Biochemist: The target is a bacterial RiboL-PSP-HEPN domain-containing protein, possibly just one domain of it, and the site is a mostly helical surface with adjoining loops.

The target sequence is: MDGPWSEGPKELLQHAVDHIAHDDDFDRRIAMISVDNAVELMIKTYLGLPRRKGKGGKPSRKQLEEASNSFPILLDLLEEFAGEKLTGVSLDEIEWYHRIRNQLYHSGNGITVEIARVQTYLSLAKTLFQNLFNVELSLISESQIQKKLGIFLGKWGIFEHELIGRAKSLNLPDHRPGALIFYKAEQPIKELWQETKNFRNIAVHKLEALEAKDFDQPIANIDKLREIATNYV

The starting design, an 86-residue minibinder, is: GDDDDDDEEEITKIFVKTYASQLEDGAKDIGRAAKDAQKAMMALMDDPGDKEKQKAAKNALHFLIGLIDLFQLILKLFKKEAALLE

Here is the predicted structure of the unmutated complex.
């Protein structure tokens, strides 16, 4: 059931894109707040959905109330009840961007946010949105680098999901599925895995070091790694 | 079914509560931003030719306006969901 539940988060993400397009200092600050509001809303909405939308239980009313006042507790709750939906997205990264958003109010004339931070948080939020609601999200007037980051994170998330499933089918621990699955791979394949993982870390933490064209090879590399991982099954 | 109607109402209540919380936070943010804008304007009045103070005052006012605009968007979303509970 992905109808009206997703419209509010989508409107908040679109509002952020609209501000990013203007690219003034205050626009970047507003965009960060709108993204963060969307993230909170989509998580709370998902955790409140009926059991029929997912396997396993949903949080008690008491758990949801406790989480309503603490973003870290909300993220812990999401991991507990929906960890399988978090592939391609790190909760530590989301919490880090949430803390950046909180700092925007402590100095009206001191703290700014770089466009790369806003673009990265938006892409993480878009990826989380798509994972939680099982829909493809299209936002109007995204920048080229924003679109490429979104494609990369989305493909990375699918890849992680497949690796977790494969680790489980092999009775392996699933907390580091890529490292465990590619352990026996030939050196060029291990290097491809490590290079692509390192690129993901750069893309999420240092997007300002990249251009949109830098994403083309890593996106293709994910496809190669997925094919290789299928052959190891 | 009756179970489906109860689920939709529960989810709508979650939306309403979340938007209400975001509106409360937004109001606090607007209040802080208004005070920051006042301070930036007072600093500029003391030194009107200072380009950094001019930029700071402009940014503080535009940030305040942006926060009000975001608050109005969240209020629109809140009203839409709250109407479903009537």

Structural biologist: The binder meets that surface with two helices. All structures and changes in binding described here are computed, not measured. Each candidate is compared with the parent sequence, the best design up to that point.

Biochemist: What does the replacement D29L do? In binder helix 1, D29 lies against target Y105 and hydrogen-bonds to it.

Structural biologist: Predicted binding is improved, and D29L enters the parent sequence. Leucine gives up the hydrogen bond but keeps the contact, while binder R32 gains a hydrogen bond to the backbone of target H106. An aromatic ring probably suits a nonpolar neighbor better than a charged one.

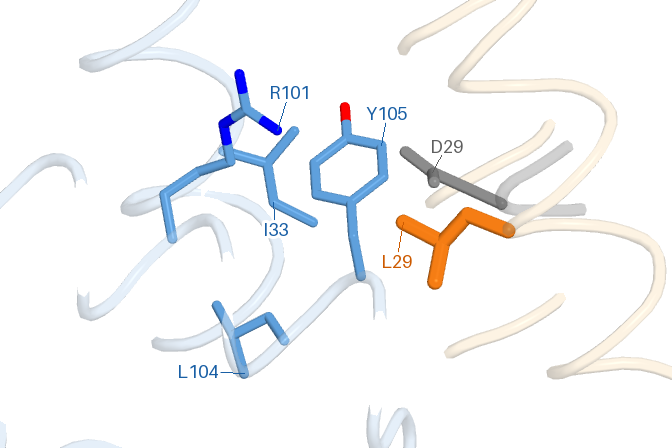
D29L near target I33, R101, L104 and Y105, with the old side chain gray, the new one orange and target residues blue. In every panel, a dashed line is a polar contact in that particular model; a bond that most other predictions lack is treated as absent in the text.

Biochemist: And D25E, in the same helix? The aspartate only grazes target Y105.

Structural biologist: Predicted binding is unchanged, so D25 stays. The longer glutamate forms a salt bridge with target R101, but competition from water may cancel the benefit.

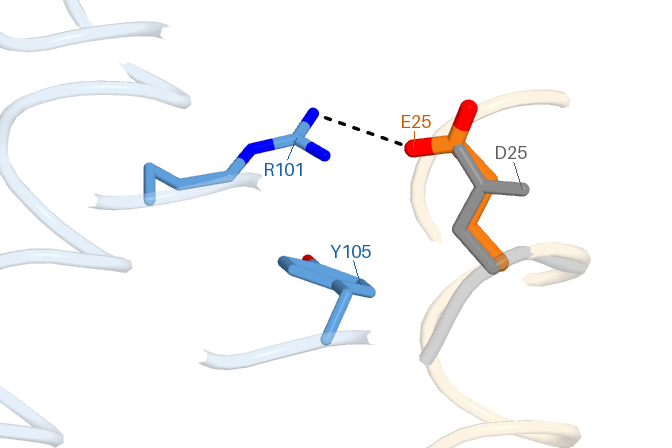
D25E with target R101 and Y105.

Biochemist: In binder helix 2, L67 rests on target I30. What about L67W?

Structural biologist: That is expected to hurt badly. Tryptophan reaches target F26, R29 and I33 as well, but binder F63 and L70 both lose I30. The large ring likely crowds its neighbors out of place.

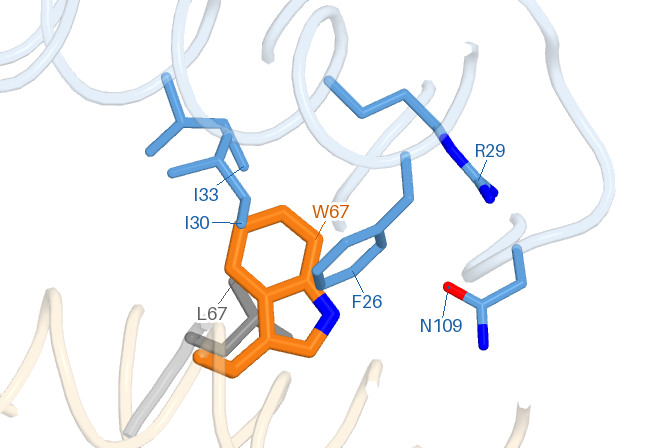
L67W with target F26, R29, I30 and I33.

Biochemist: How does R32K fare? This helix 1 arginine touches target H106 and hydrogen-bonds to the backbone there and at Y105.

Structural biologist: It is level by the score, and arginine remains. Lysine keeps the backbone hydrogen bonds, suggesting that either long, positively charged donor serves.

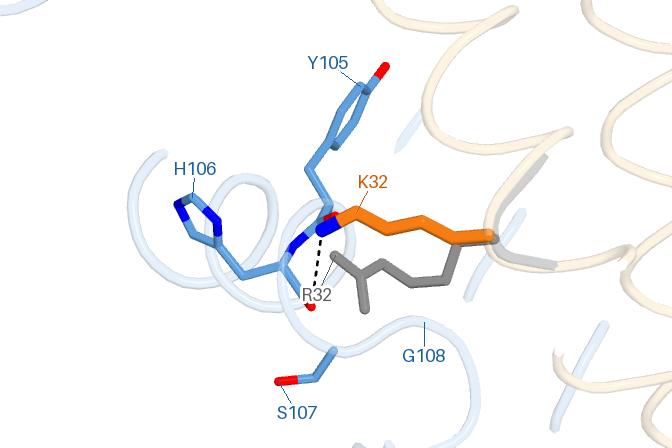
R32K beside target Y105 and H106.

Biochemist: What about H62L, where helix 2 leans on target F26?

Structural biologist: Predicted binding holds steady, and the parent sequence stands. Leucine also meets F26, so histidine's polar ring seems to offer nothing special.

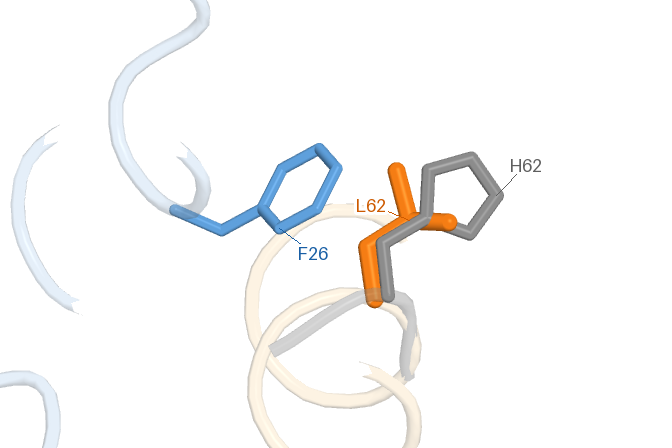
H62L beside target F26.

Biochemist: Binder F71, also in helix 2, just brushes target I33, N37 and Y105. What happens with F71M?

Structural biologist: The prediction hardly moves, so F71 is kept. Methionine has no persistent target contact, consistent with a peripheral position.

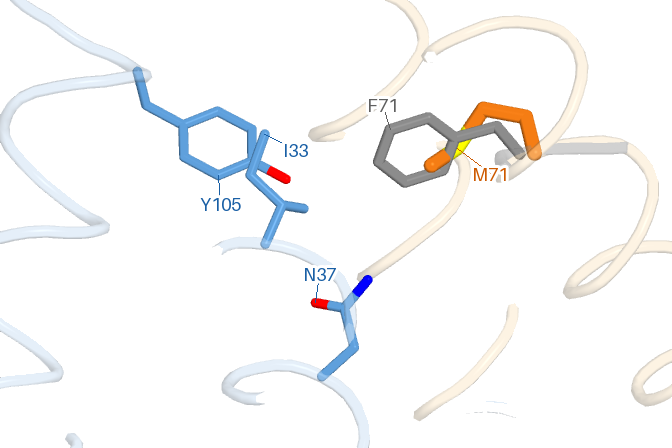
F71M near target I33, N37 and Y105.

Biochemist: Take E10Q/L67F. E10, in binder helix 1, forms a salt bridge with target R61, and L67 contacts target I30.

Structural biologist: Predicted binding is sharply reduced. Glutamine loses the salt bridge and only skims target R61 and L64. Phenylalanine keeps I30, but binder F63 loses it. Crowding is plausible again, though either replacement could contribute.

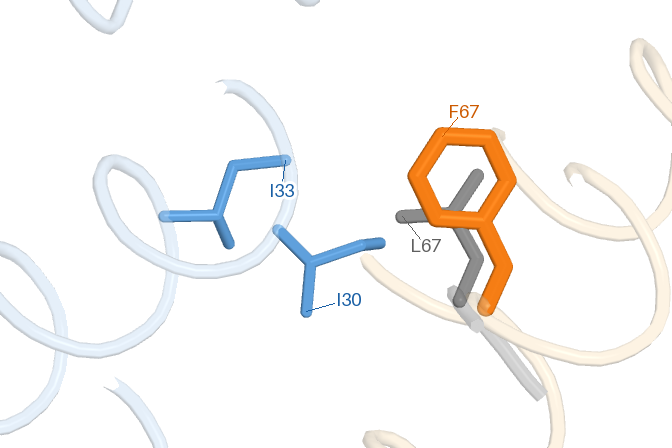
L67F with target I30 and I33.

Biochemist: And L29W/K76Y? Binder L29 touches target Y105, while K76 in helix 2 makes a salt bridge with target E11.

Structural biologist: This candidate is inferior by the score. Tryptophan spreads over target I33, R101, L104 and Y105, tyrosine scarcely reaches E11, and binder L70 loses target H15 and I30. The cost may come from added bulk, the lost charge pair, or both.

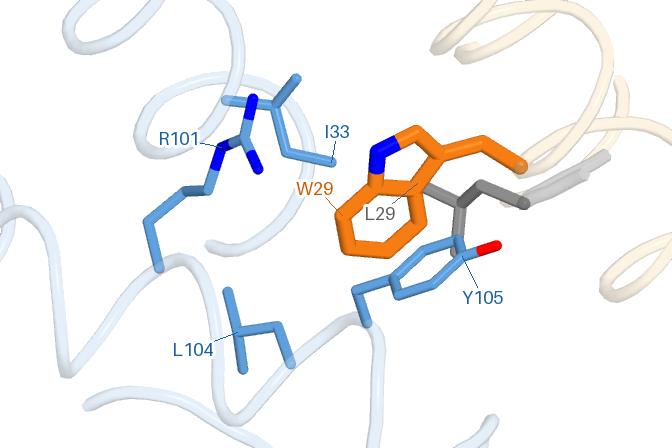
L29W among target I33, R101, L104 and Y105.

Biochemist: What of Q22H/F63L? In helix 1, Q22 hydrogen-bonds to target E40 and the backbone of N37. In helix 2, F63 covers target F26, R29, I30 and I33.

Structural biologist: The pair is expected to hurt. Histidine keeps the bond to E40 but not the backbone bond, and leucine no longer reaches I30 or I33. Either loss could explain it.

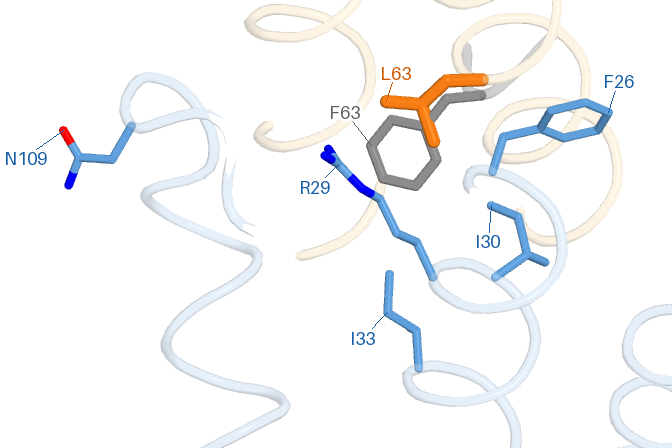
F63L with target F26, R29, I30 and I33.

Biochemist: Consider L67N/L70F in helix 2. L67 meets target I30, and L70 sits among target H15, I30, I33 and S34.

Structural biologist: By the score it is far inferior. Asparagine nearly loses I30, while phenylalanine keeps the old contacts and adds target L12. A polar group probably suits this greasy patch poorly, but the extra bulk at binder position 70 may also matter.

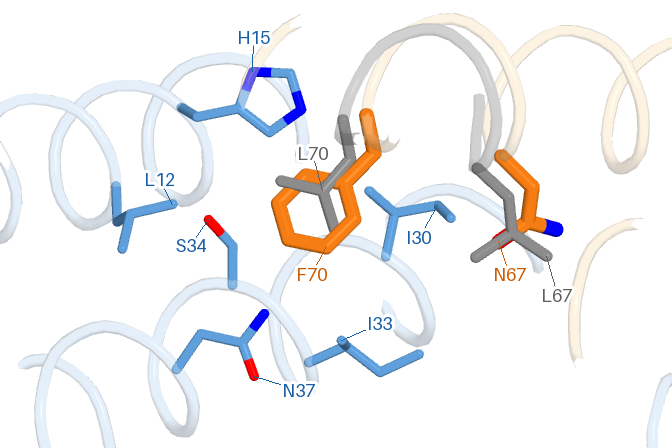
L67N/L70F with target L12, H15, I30, I33 and S34.

Biochemist: In helix 1, I11 nestles against target W5, L49 and P50. What does I11F give?

Structural biologist: Essentially the same predicted binding, so isoleucine stays. The ring trades P50 for target T45 and G48, while binder F15 loses target L41 and T45. Gains and losses may balance.

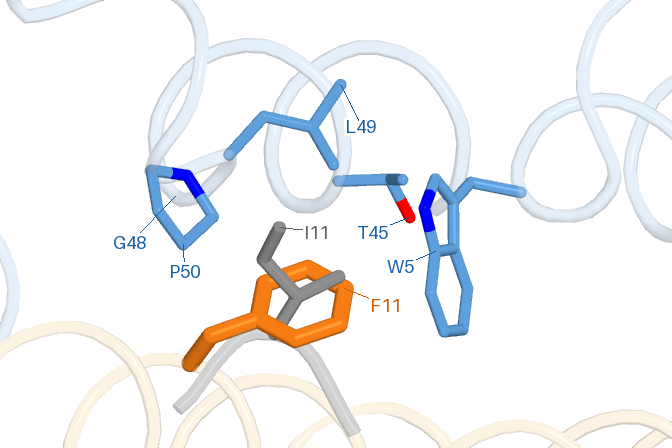
I11F with target W5, T45, G48, L49 and P50.

Biochemist: And I74W/L77H? Both helix 2 residues contact target L12, and L77 also lies over target G8.

Structural biologist: Predicted binding is greatly reduced. Tryptophan meets target I33 and N37 instead, and histidine stays on G8 and hydrogen-bonds to target E11. Neither touches L12, and the new bond likely cannot repay that lost hydrophobic contact.

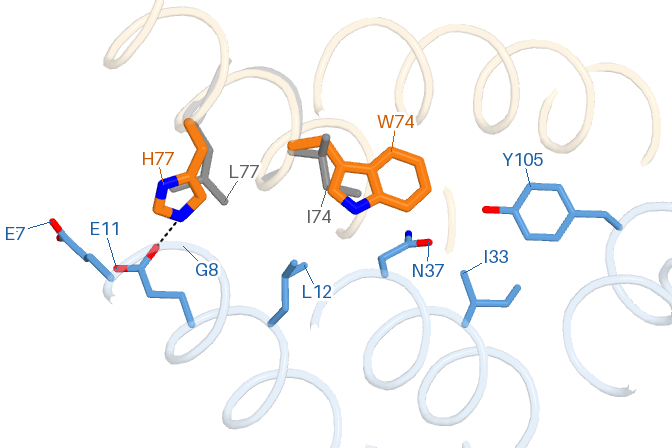
I74W/L77H with target G8, E11, L12, I33 and N37.

Biochemist: What about Q22L alone, at the binder glutamine that hydrogen-bonds to target N37 and E40?

Structural biologist: It is expected to hurt. Leucine touches target N37 and L41 but cannot make those bonds, and binder D25 ends up near the like-charged E40. As with histidine, the backbone bond is gone, which suggests glutamine's amide matters.

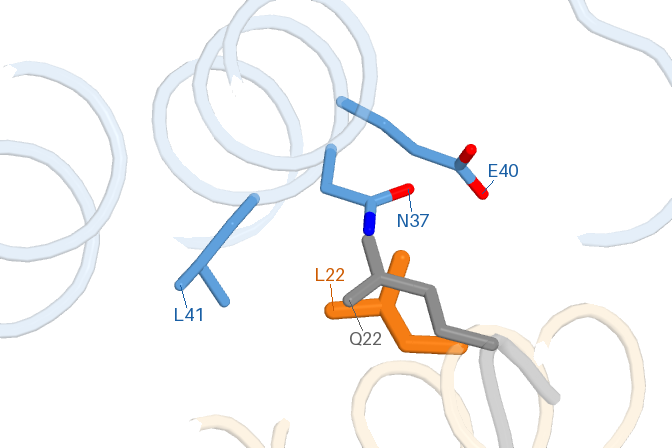
Q22L with target N37, E40 and L41.

Biochemist: How about E10Y/H62G? Binder E10 pairs with target R61, and binder H62 contacts target F26.

Structural biologist: This candidate is superior by the score, and both replacements join the parent sequence. Tyrosine lies against target G48 and R61, binder D6 and D7 form salt bridges with R61, and glycine all but leaves F26. The ring may add surface contact while the aspartates take over the charge pairing, but neither replacement appears alone, so the credit cannot be divided.

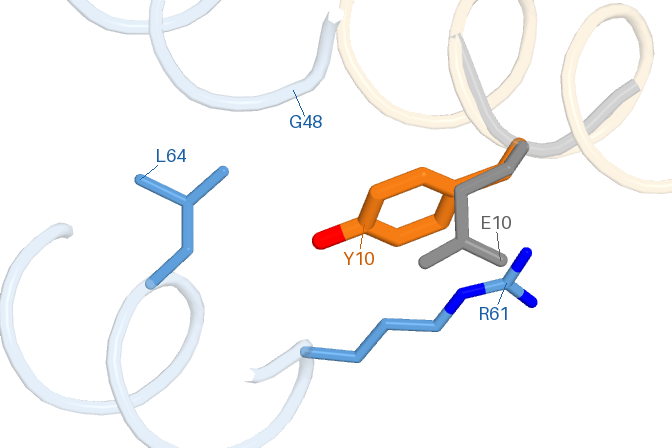
E10Y with target G48, R61 and L64.

Biochemist: Now T18L/G62R. In helix 1, T18 touches target E40, L41 and K44, while binder G62 hardly meets target F26.

Structural biologist: Predicted binding is heavily reduced. Leucine loses E40, and arginine contacts F26 and forms a salt bridge with target D24. Binder D6 and D7 lose R61, and binder I14 loses target K44. The larger side chains may shift helix 1, though which is responsible is unclear.

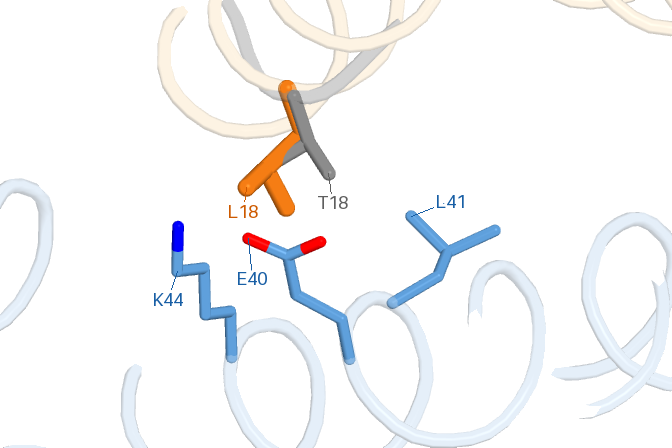
T18L with target E40, L41 and K44.

Biochemist: And F63L/L77F? Binder F63 spans target F26, R29, I30 and I33, and binder L77 contacts target G8 and L12.

Structural biologist: It is inferior to the parent sequence by the score. Leucine again loses I30 and I33, though it reaches target N109. Phenylalanine meets target E7, G8 and E11, and both it and binder I74 lose L12. Poorer coverage of either hydrophobic patch could be the cause.

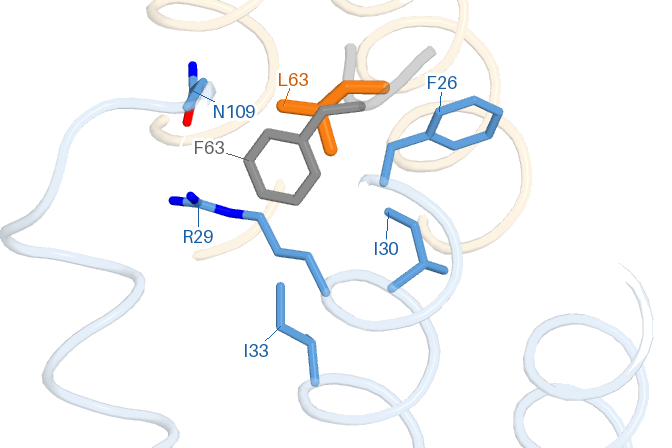
F63L with target F26, R29, I30, I33 and N109.

Biochemist: Which design comes out best overall?

Structural biologist: The one carrying E10Y/D29L/H62G. Its predicted binding is much improved over the start, and its interface is modelled with confidence.

Its sequence is: GDDDDDDEEYITKIFVKTYASQLEDGAKLIGRAAKDAQKAMMALMDDPGDKEKQKAAKNALGFLIGLIDLFQLILKLFKKEAALLE

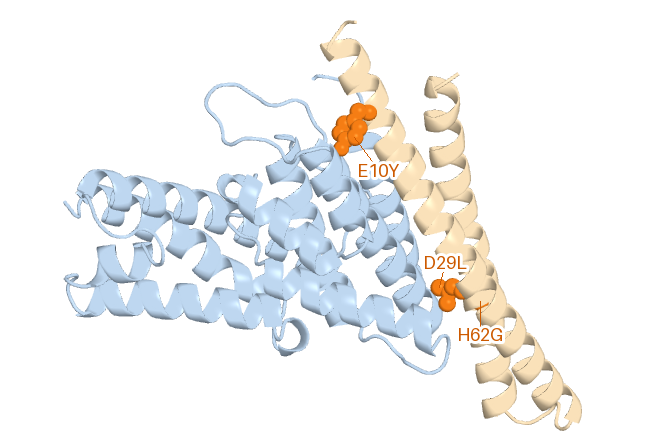
The final complex, with the target pale blue, the binder pale orange and side chains that differ from the start as orange spheres.

Biochemist: So what does this target want from a binder?

Structural biologist: In binder helix 1, the predictions favor leucine at 29 against target Y105, glutamine at 22 bonding to target N37 and E40, and arginine or lysine at 32. The favored design also surrounds target R61 with binder D6, D7 and Y10, and sets binder I11, F15 and T18 along target W5, L49 and L41.

In helix 2, they favor nonpolar side chains that fit together: F63, L67 and L70 around target I30 and I33, and I74 and L77 on target L12. Binder positions 25 and 71 tolerate conservative replacements, as does 11, and 62 need not contact the target closely.

The predictions argue against tryptophan at binder position 67 and leucine at 22. From paired replacements, they also caution against phenylalanine or asparagine at 67, shrinking F63, enlarging T18 and uncovering target L12. Extra contacts or a new salt bridge are not enough in these models, especially when neighboring side chains lose their hold.